The target is the CRISPR type III-B/RAMP module-associated protein Cmr5 from Chloroflexota, or possibly one domain of it: MNPEQNLDYLAAKHAQKTVEAGLDENLITKTLGVLQENGVYACFLYLMANNSSTAVDQILDMLKEKAFGFNPPPRTDTDATDTDALEFATYITADLQRLLLAKECLEQMLIYARYGAKAADKQ

The starting design is a 91-residue minibinder: GLSLDEQFIVVANKALAATTLEEFEAIYKELHAIGIKMFKEFLKIKKAVQEASGEDYEEGKKKMDKTLAKSLKAFGLEQDIINKWRELQAQ

Computed backbone of the complex, before any changes:
């Protein structure tokens, strides 16, 4: 498989996990809207503001896949207002190439998850 | 110096006028920094709200919501700049 097919496969894989973790269509749809209008970093902060730790975890699980090649530096920031998720988000969004890759894959993951959540709601 | 709100207005005006790759890159970096600072302020207010009650809770909640909205607005403009940046690079 070429790298593009691997990333599309990973988006679909993690979309399935997101639906299985219980995220409903409404949350997924709102999250996708924030991602599309406000970007990757805003997506993390939106979910944290809504106490949606499961959604944050699913997104992090995808973005930490080896296929992305992300290698964040060890945490050295002692700012008490930061979290591990925000440090990872900062790492991803500090570089335009990482940001664009993350946005494309996350957008695809949420689109697939929306379809999956909609199908689950019919049952 | 300038407050975060004033910094945002200055950068937003630059974003409206920007047409070059160099301008887009500089504005992206400025907006990202402003958005992060606003979000960190949101986190401080959120923590204080969690420890508050009564009128302090209600006032803090309003301030928290306003600060989150400001951060999202900064990242929204950043996304607009990213889109323009990608489009210009593709020509």
């Amino acid at each position: 498989m070429n790298p593009e097919q691997n990333l599309d496969y990973l988006a679909a894989k993690h979309a399935q996990k997101t639906v299985e973790a219980g995220l409903d269509e409404n949350l997924i749809t709102k999250t996708l809207g924030v991602l599309q209008e406000n970007g990757v970093y805003a997506c993390f902060l939106y979910l944290m503001a809504n106490n949606s730790s499961t959604a944050v975890d699913q997104i992090l699980d995808m973005l930490k896949e080896k296929a992305f090649g992300f290698n964040p530096p060890p945490r050295t920031d002692t700012d008490a207002t930061d979290t591990d998720a925000l440090e990872f988000a900062t790492y991803i969004t500090a570089d335009l190439q990482r940001l664009l890759l993350a946005k494309e894959c996350l957008e695809q993951m949420l689109i697939y998850a929306r379809y999956g959540a909609k199908a689950a709601d019919k049952q | 110096g300038l407050s975060l709100d004033e910094q945002f207005i200055v950068v937003a005006n630059k974003a409206l006028a920007a047409t070059t790759l160099e301008e887009f890159e500089a504005i992206y970096k400025e907006l990202h920094a402003i958005g992060i600072k606003m979000f960190k302020e949101f986190l401080k207010i959120k923590k204080a709200v969690q420890e508050a009650s009564g009128e302090d809770y209600e006032e803090g909640k309003k301030k928290m919501d306003k600060t989150l909205a400001k951060s999202l607005k900064a990242f929204g403009l950043e996304q607009d700049i990213i889109n323009k940046w990608r489009e210009l690079q593709a020509q």

The target site is mostly helical. Tyr41, Ala42, Leu45 and Ala49 form one nonpolar patch and Leu96, Leu99 and Leu100 another, with polar groups such as Asn38, Thr93 and Lys103 around them. The binder meets it with its second and third helices.

All structures and binding changes here are a computational model's predictions, not observations. Each mutant is made from and compared with the baseline, the best design so far. Mutations are always in the binder.

## Mutant 1

What does Phe42Ser/Lys46Ala/Leu68Phe/Leu72Ile do to binding?

Prediction: The set is neutral, so the baseline stays. Binder position 42 gives up the target's Ala49, and position 46 loses its hydrogen bonds to target Met48 and Asn51. Phe68 moves from the target's Ala49 to Leu45, while Ile72 keeps leucine's contacts. Either the lost contacts matter little here, or the new packing offsets them.

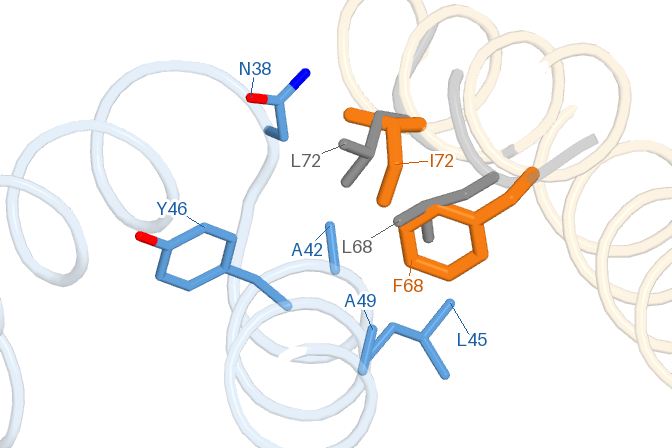
Leu72Ile and Leu68Phe near target Asn38, Ala42, Leu45 and Ala49, with old side chains gray, new ones orange and target residues blue. In every panel, a dashed line is a polar contact in that particular model; a bond that most other predictions lack is treated as absent in the text.

## Mutant 2

How does Gly76Ser/Trp85Tyr fare?

Prediction: It is beneficial and becomes the baseline. Tyr85 rests on the target's Leu96 as tryptophan did, and Ser76, like glycine, only grazes target Glu37 and Asn38. Elsewhere, binder Gln79 gains a hydrogen bond to target Lys103, while contacts with target Ala49 and Asn51 lapse. Neither mutation can be credited alone.

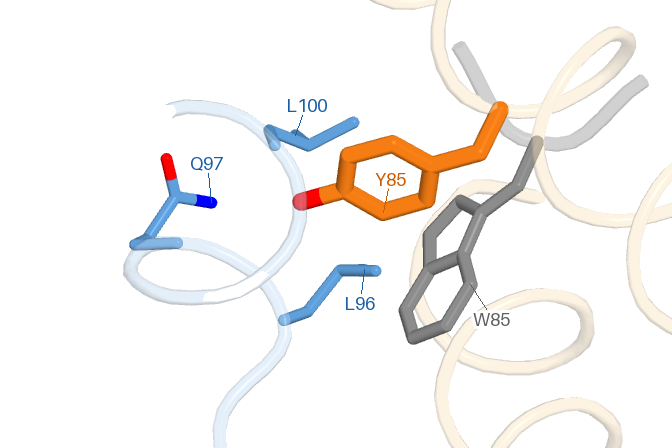
Trp85Tyr beside target Leu96, Gln97 and Leu100.

## Mutant 3

What follows from Ile36Leu/Leu43Val/Lys44Arg/Tyr85Val?

Prediction: The combination is strongly deleterious, with no reliable bound structure. In the baseline, Ile36 touches the target's Tyr41 and Tyr85 its Leu96, while Leu43 and Lys44 make little or no contact. Losing the ring at 85 is one possible cause.

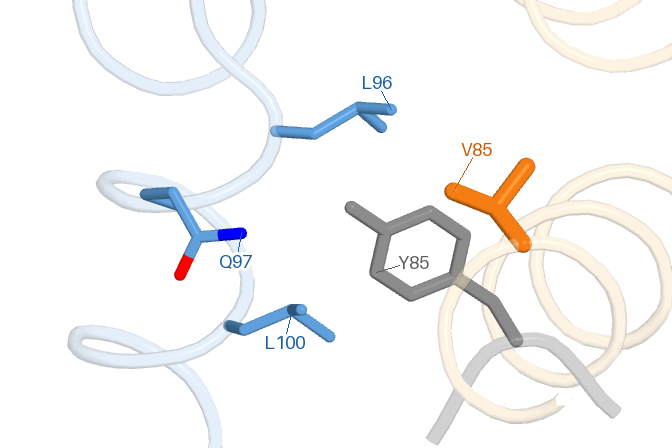
Tyr85Val beside target Leu96, Gln97 and Leu100.

## Mutant 4

And Tyr85Ser on its own?

Prediction: This too is strongly deleterious, and the binder cannot be placed with confidence. Here the mutation is isolated. A small polar serine probably cannot cover the target's Leu96 as an aromatic ring does.

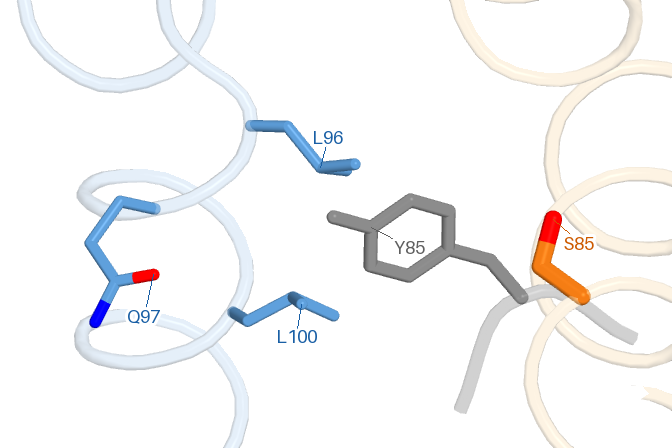
Tyr85Ser beside target Leu96, Gln97 and Leu100.

## Mutant 5

What about Phe75Gln, in the third helix?

Prediction: The effect is strongly deleterious, leaving the binding mode uncertain. Phe75 lies against the target's Asn38, Tyr41, Ala42 and Leu45. That largely nonpolar surface presumably suits a flat hydrophobic ring better than an amide, which pays to shed its water.

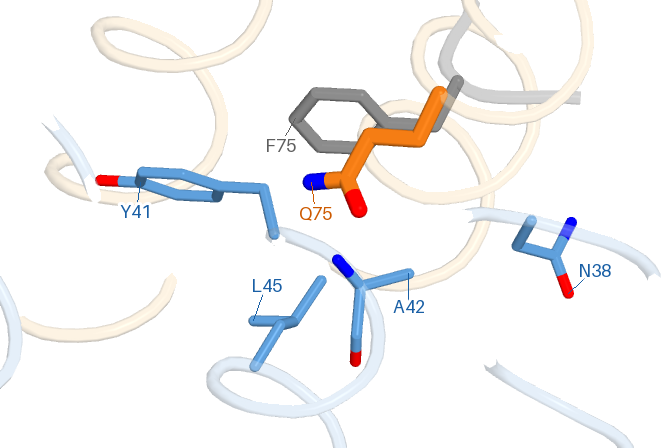
Phe75Gln among target Asn38, Tyr41, Ala42 and Leu45.

## Mutant 6

Where does Glu25Arg/Tyr85Thr lead?

Prediction: To a strongly deleterious result, with no dependable model of the complex. Both original residues touch the target's Leu96. Threonine may fall short as serine did, though the charge reversal at 25 could contribute.

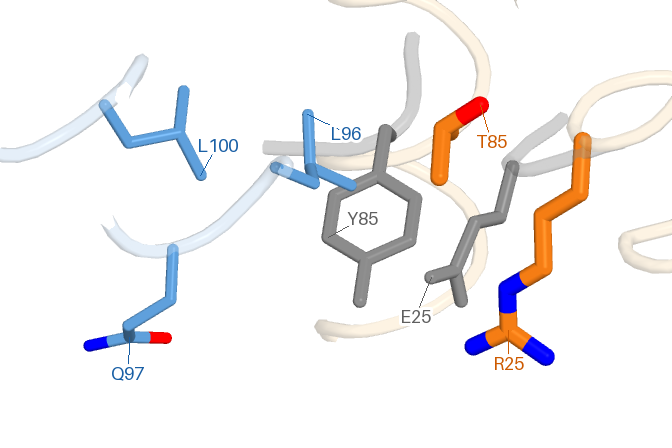
Tyr85Thr and Glu25Arg near target Leu96, Gln97 and Leu100.

## Mutant 7

What happens with Ser71Tyr?

Prediction: The mutation is strongly beneficial and is carried forward. Serine had no lasting target contact, whereas tyrosine reaches the target's Leu45, plausibly burying more nonpolar surface. The binder also shifts. Its Phe24 replaces Glu25 against target Leu96, its Tyr28 leaves target Leu99, and its His32 leaves target Tyr41 and hydrogen-bonds to the backbone of target Thr90 and Ala94. The gain may owe as much to this repositioning as to the ring.

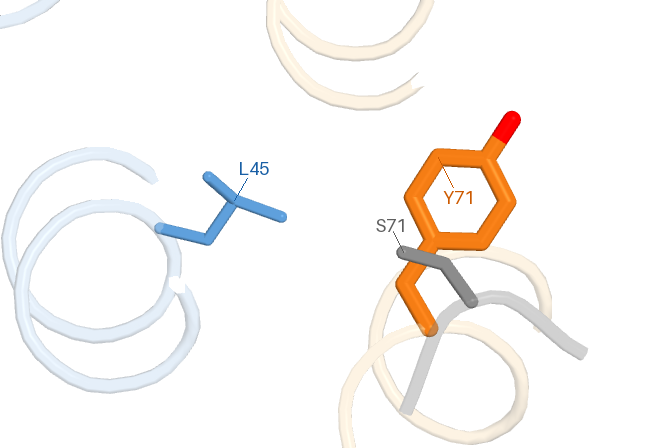
Ser71Tyr beside target Leu45.

## Mutant 8

How does the new baseline respond to Tyr28Val/Ile36His/Lys46Gln/Tyr85Lys?

Prediction: The set is strongly deleterious, and no trustworthy complex emerges. Tyr28 had hydrogen-bonded to the backbone of target Thr93, Ile36 lay against target Tyr41 and Thr90, Lys46 formed a salt bridge with target Asp82, and Tyr85 covered target Leu96 and Gln97. With so much changed, the cause cannot be singled out.

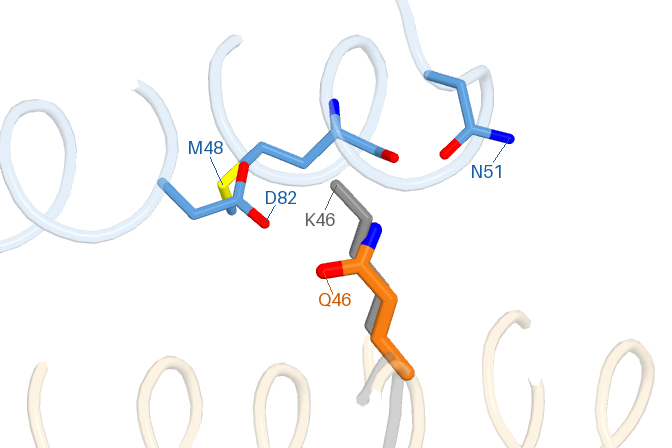
Lys46Gln, laid onto the baseline's pose, near target Met48, Asn51 and Asp82.

## Mutant 9

What should we expect of Lys40Tyr/Leu68Lys/Phe75Ala/Tyr85Phe?

Prediction: It is strongly deleterious. Ala75 touches only the target's Asn38, giving up Tyr41, Ala42 and Leu45. Lys68 loses target Leu45 and Ala49, Phe85 has no stable contact, and Tyr40 only brushes target Tyr41 and Leu86. The binder shifts, probably because so much nonpolar packing is gone.

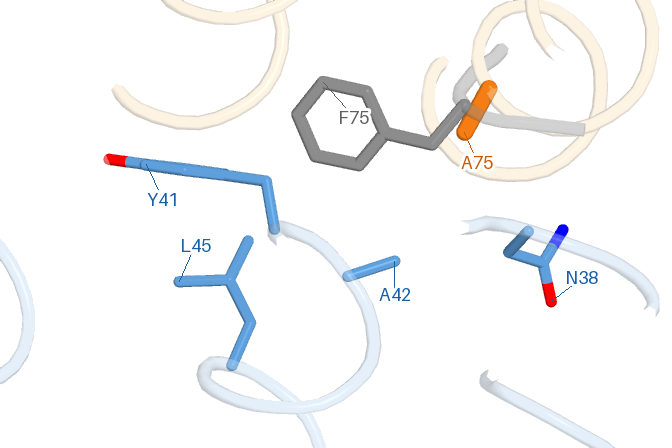
Phe75Ala among target Asn38, Tyr41, Ala42 and Leu45.

## Mutant 10

What comes of Glu78Lys/Tyr85Phe?

Prediction: The pair is strongly deleterious. Glu78 had a hydrogen bond to the backbone of target Val40 and a salt bridge with target Lys103. Lysine loses both and brings a like charge. Phe85 keeps target Leu96 and Gln97 and adds Leu100, so the charge reversal is the likelier cause, though it is not tested alone.

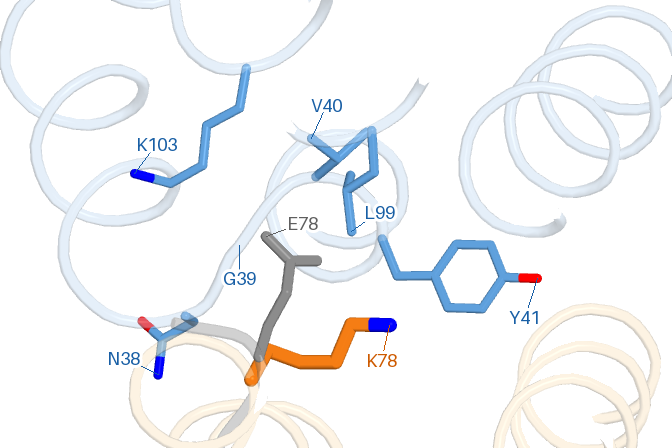
Glu78Lys near target Gly39, Val40, Tyr41, Leu99 and Lys103.

## Mutant 11

What is the effect of Phe42Tyr/Ile82Leu?

Prediction: A strongly deleterious one. Tyr42 loses phenylalanine's contacts with target Leu45 and Ala49, while Leu82 still touches target Leu99. The binder shifts, losing the Phe24 contact and His32 backbone bonds that came with Ser71Tyr. Either the added hydroxyl or the altered branching could be responsible.

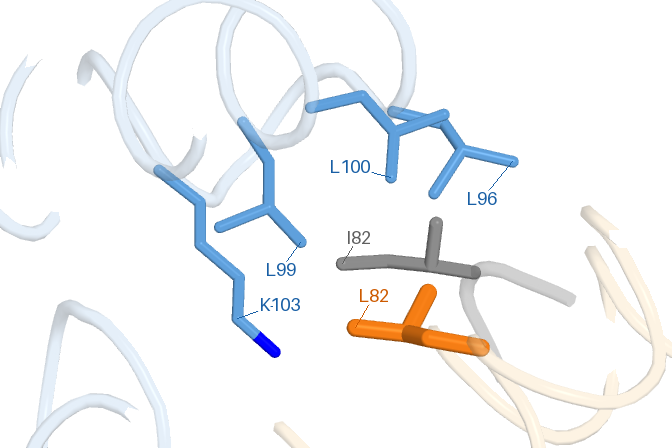
Ile82Leu near target Leu96, Leu99, Leu100 and Lys103.

## Mutant 12

How about Phe42Leu/Leu43Phe?

Prediction: This exchange is neutral and is not kept. Leu42 retains the target's Leu45 and Ala49, and Phe43 its Met48, Asp82 and Leu86. These positions seem to accept either hydrophobic shape. The salt bridge from binder Glu78 to target Lys103 disappears, suggesting it is dispensable.

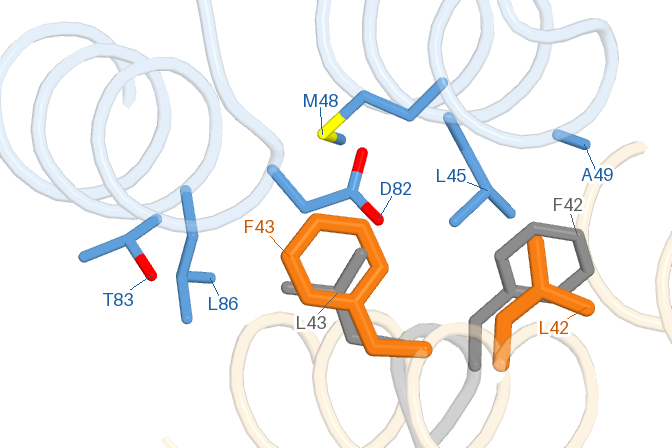
Leu43Phe and Phe42Leu near target Leu45, Met48, Ala49, Asp82 and Leu86.

## Mutant 13

What does Phe24Tyr/Phe75Leu/Ser76Thr/Ile81Asn bring?

Prediction: The outcome is strongly deleterious, with the binder's placement unresolved. Phe24 had touched target Leu96, while Ser76 and Ile81 were peripheral. Leucine may not match Phe75's coverage of target Tyr41, Ala42 and Leu45, but the accompanying mutations leave that open.

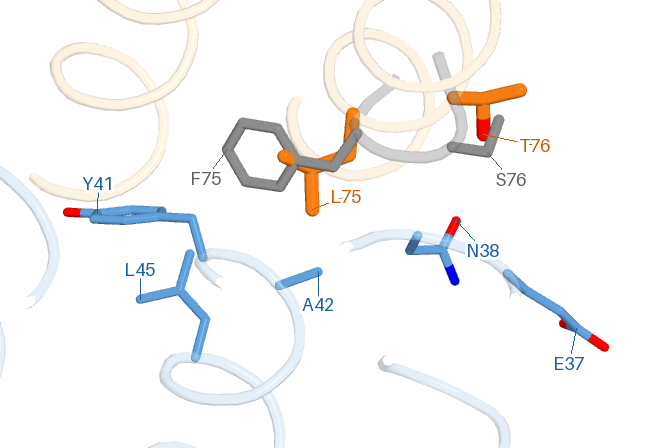
Phe75Leu and Ser76Thr near target Glu37, Asn38, Tyr41, Ala42 and Leu45.

## Mutant 14

And Tyr28Val/Phe42Leu/Leu72Asn/Tyr85Ser?

Prediction: It is strongly deleterious and yields no credible bound model. Tyr85Ser, already damaging alone in an earlier baseline, may suffice. Asn72 also puts a polar group where leucine met target Asn38 and Ala42, and valine lacks the hydroxyl that Tyr28 could offer target Thr93.

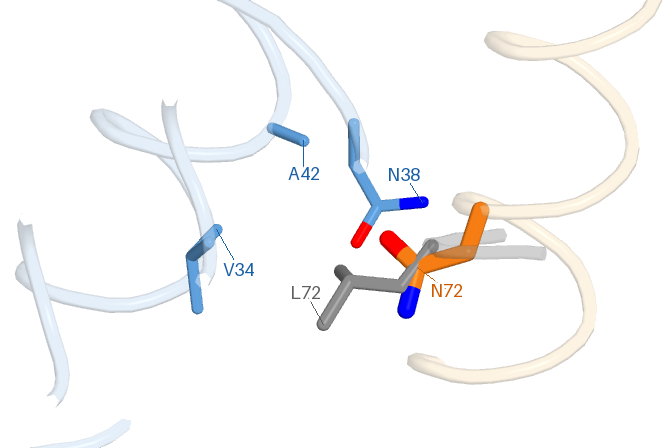
Leu72Asn near target Val34, Asn38 and Ala42.

## Mutant 15

What does one methyl group do in Gly35Ala?

Prediction: It is strongly deleterious. Gly35 sits just within reach of the target's Tyr41, but Ala35 makes no lasting contact, and the binder shifts much as in mutant 11. Perhaps the baseline's fit leaves no room for a side chain here.

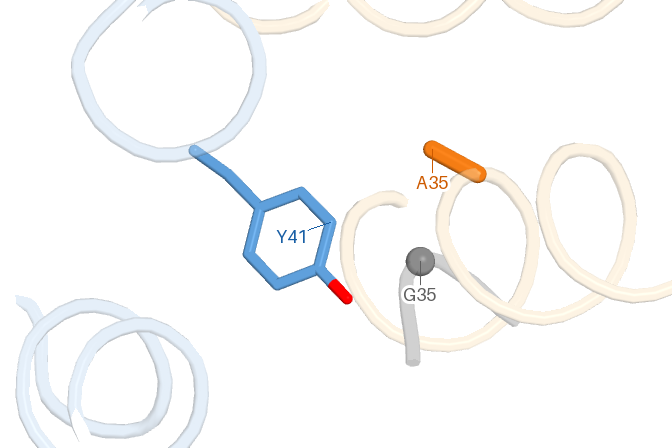
Gly35Ala beside target Tyr41.

## Mutant 16

How does Lys40Arg/Ile81Thr turn out?

Prediction: The pair proves strongly deleterious. Arg40 loses lysine's contact with target Leu86, and Thr81 loses isoleucine's slight touch on target Leu96. The same shift recurs, costing the binder's His32 its backbone bonds. These modest local losses do not readily explain so large an effect.

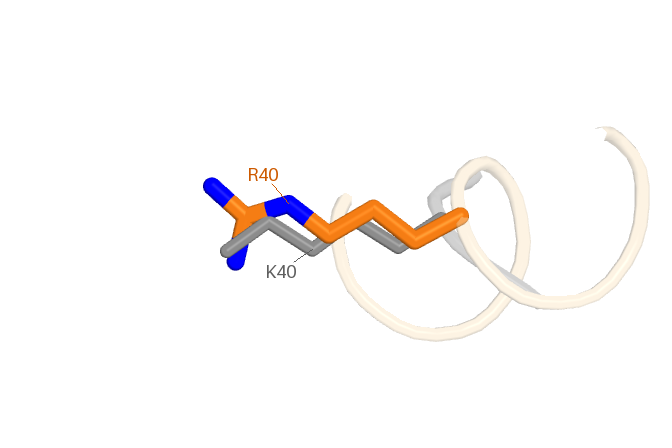
Lys40Arg, with the old binder laid onto the new pose and no target residue near enough to draw.

## Mutant 17

What about Val10Ile, in the first helix?

Prediction: The change is neutral, and the baseline stands. Neither residue has a stable contact with the target, so a similar side chain here probably leaves the interface undisturbed.

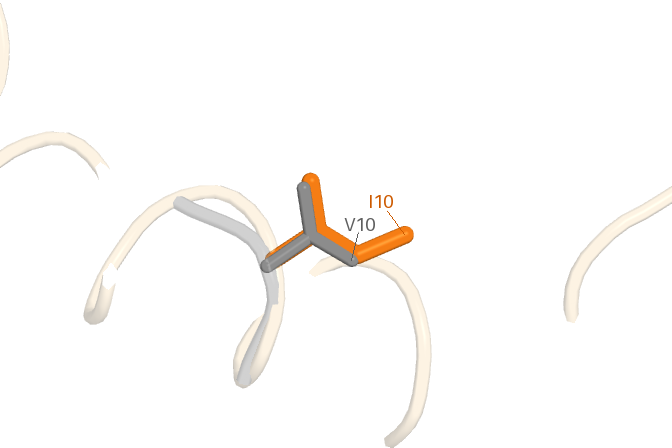
Val10Ile, with no target residue near enough to draw.

## Mutant 18

What results from Phe75His/Tyr85Arg?

Prediction: The pair is strongly deleterious, and no binding mode can be trusted. Histidine keeps a ring at 75 but is smaller and more polar, likely a poor match for target Tyr41, Ala42 and Leu45. Arginine meanwhile puts a charge where tyrosine covered target Leu96.

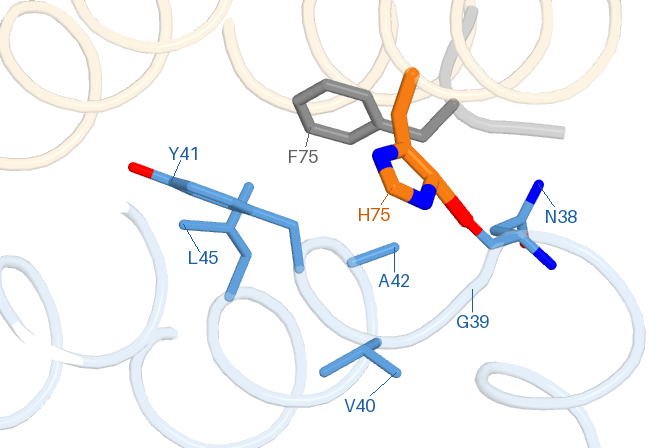
Phe75His near target Asn38, Tyr41, Ala42 and Leu45.

## Mutant 19

What is the effect of Asn13Lys/Tyr28Met/Phe39Leu/Lys63Tyr?

Prediction: The set is beneficial and becomes the baseline. Met28 keeps target Leu96 but loses the hydrogen bond to target Thr93. Leu39 keeps target Leu45 and Leu86, giving up phenylalanine's wider reach to Tyr41, Phe44, Met48, Ala85 and Ala89. Positions 13 and 63 remain off the interface. Binder Ile82 and Tyr85 now reach target Leu100, which may help, but the contacts do not clearly explain the gain.

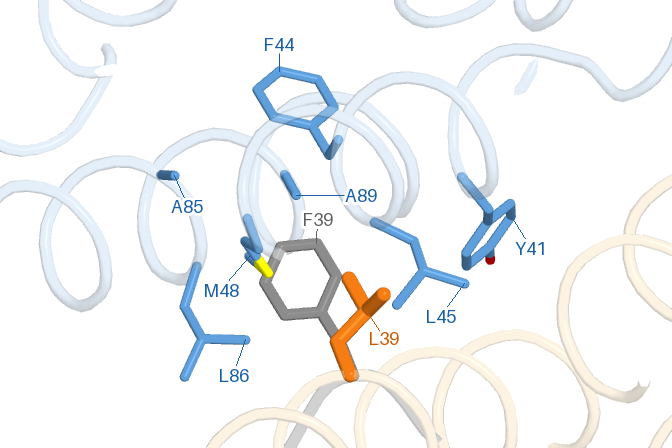
Phe39Leu among target Tyr41, Phe44, Leu45, Met48, Leu86 and Ala89.

## What the target wants

The best design overall is mutant 19: GLSLDEQFIVVAKKALAATTLEEFEAIMKELHAIGIKMLKEFLKIKKAVQEASGEDYEEGKKYMDKTLAKYLKAFSLEQDIINKYRELQAQ

It carries Asn13Lys/Tyr28Met/Phe39Leu/Lys63Tyr/Ser71Tyr/Gly76Ser/Trp85Tyr. Together these are predicted to be strongly beneficial relative to the start, with a confidently modelled interface.

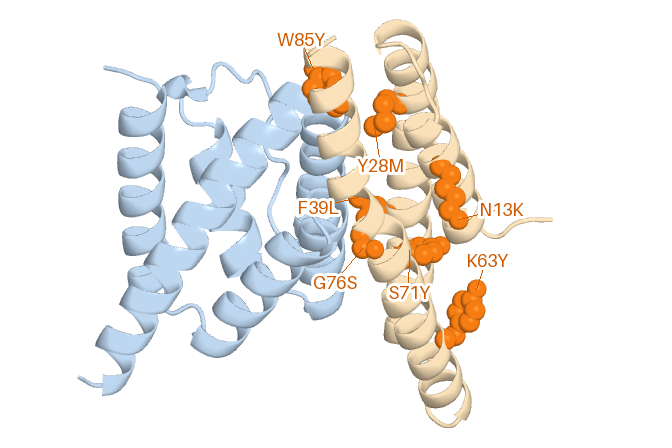
The whole final complex, target pale blue and binder pale orange, with side chains that differ from the start as orange spheres.

The predictions favor hydrophobic cover on both target patches. Around the target's Leu45, that means binder Phe75 and Tyr71, supported by nonpolar residues at 39, 42, 43, 68 and 72, where there is more freedom of shape. Around the target's Leu96 and Leu100, it means an aromatic residue at 85, with tyrosine the best supported, alongside Phe24, Met28, Ile81 and Ile82.

The favored designs also keep binder His32 bonded to the backbone of target Thr90 and Ala94, and Glu78 to that of target Val40. The predictions argue against polar or small replacements at 75 and 85, against even alanine in place of Gly35 and, less certainly, against a positive charge at 78.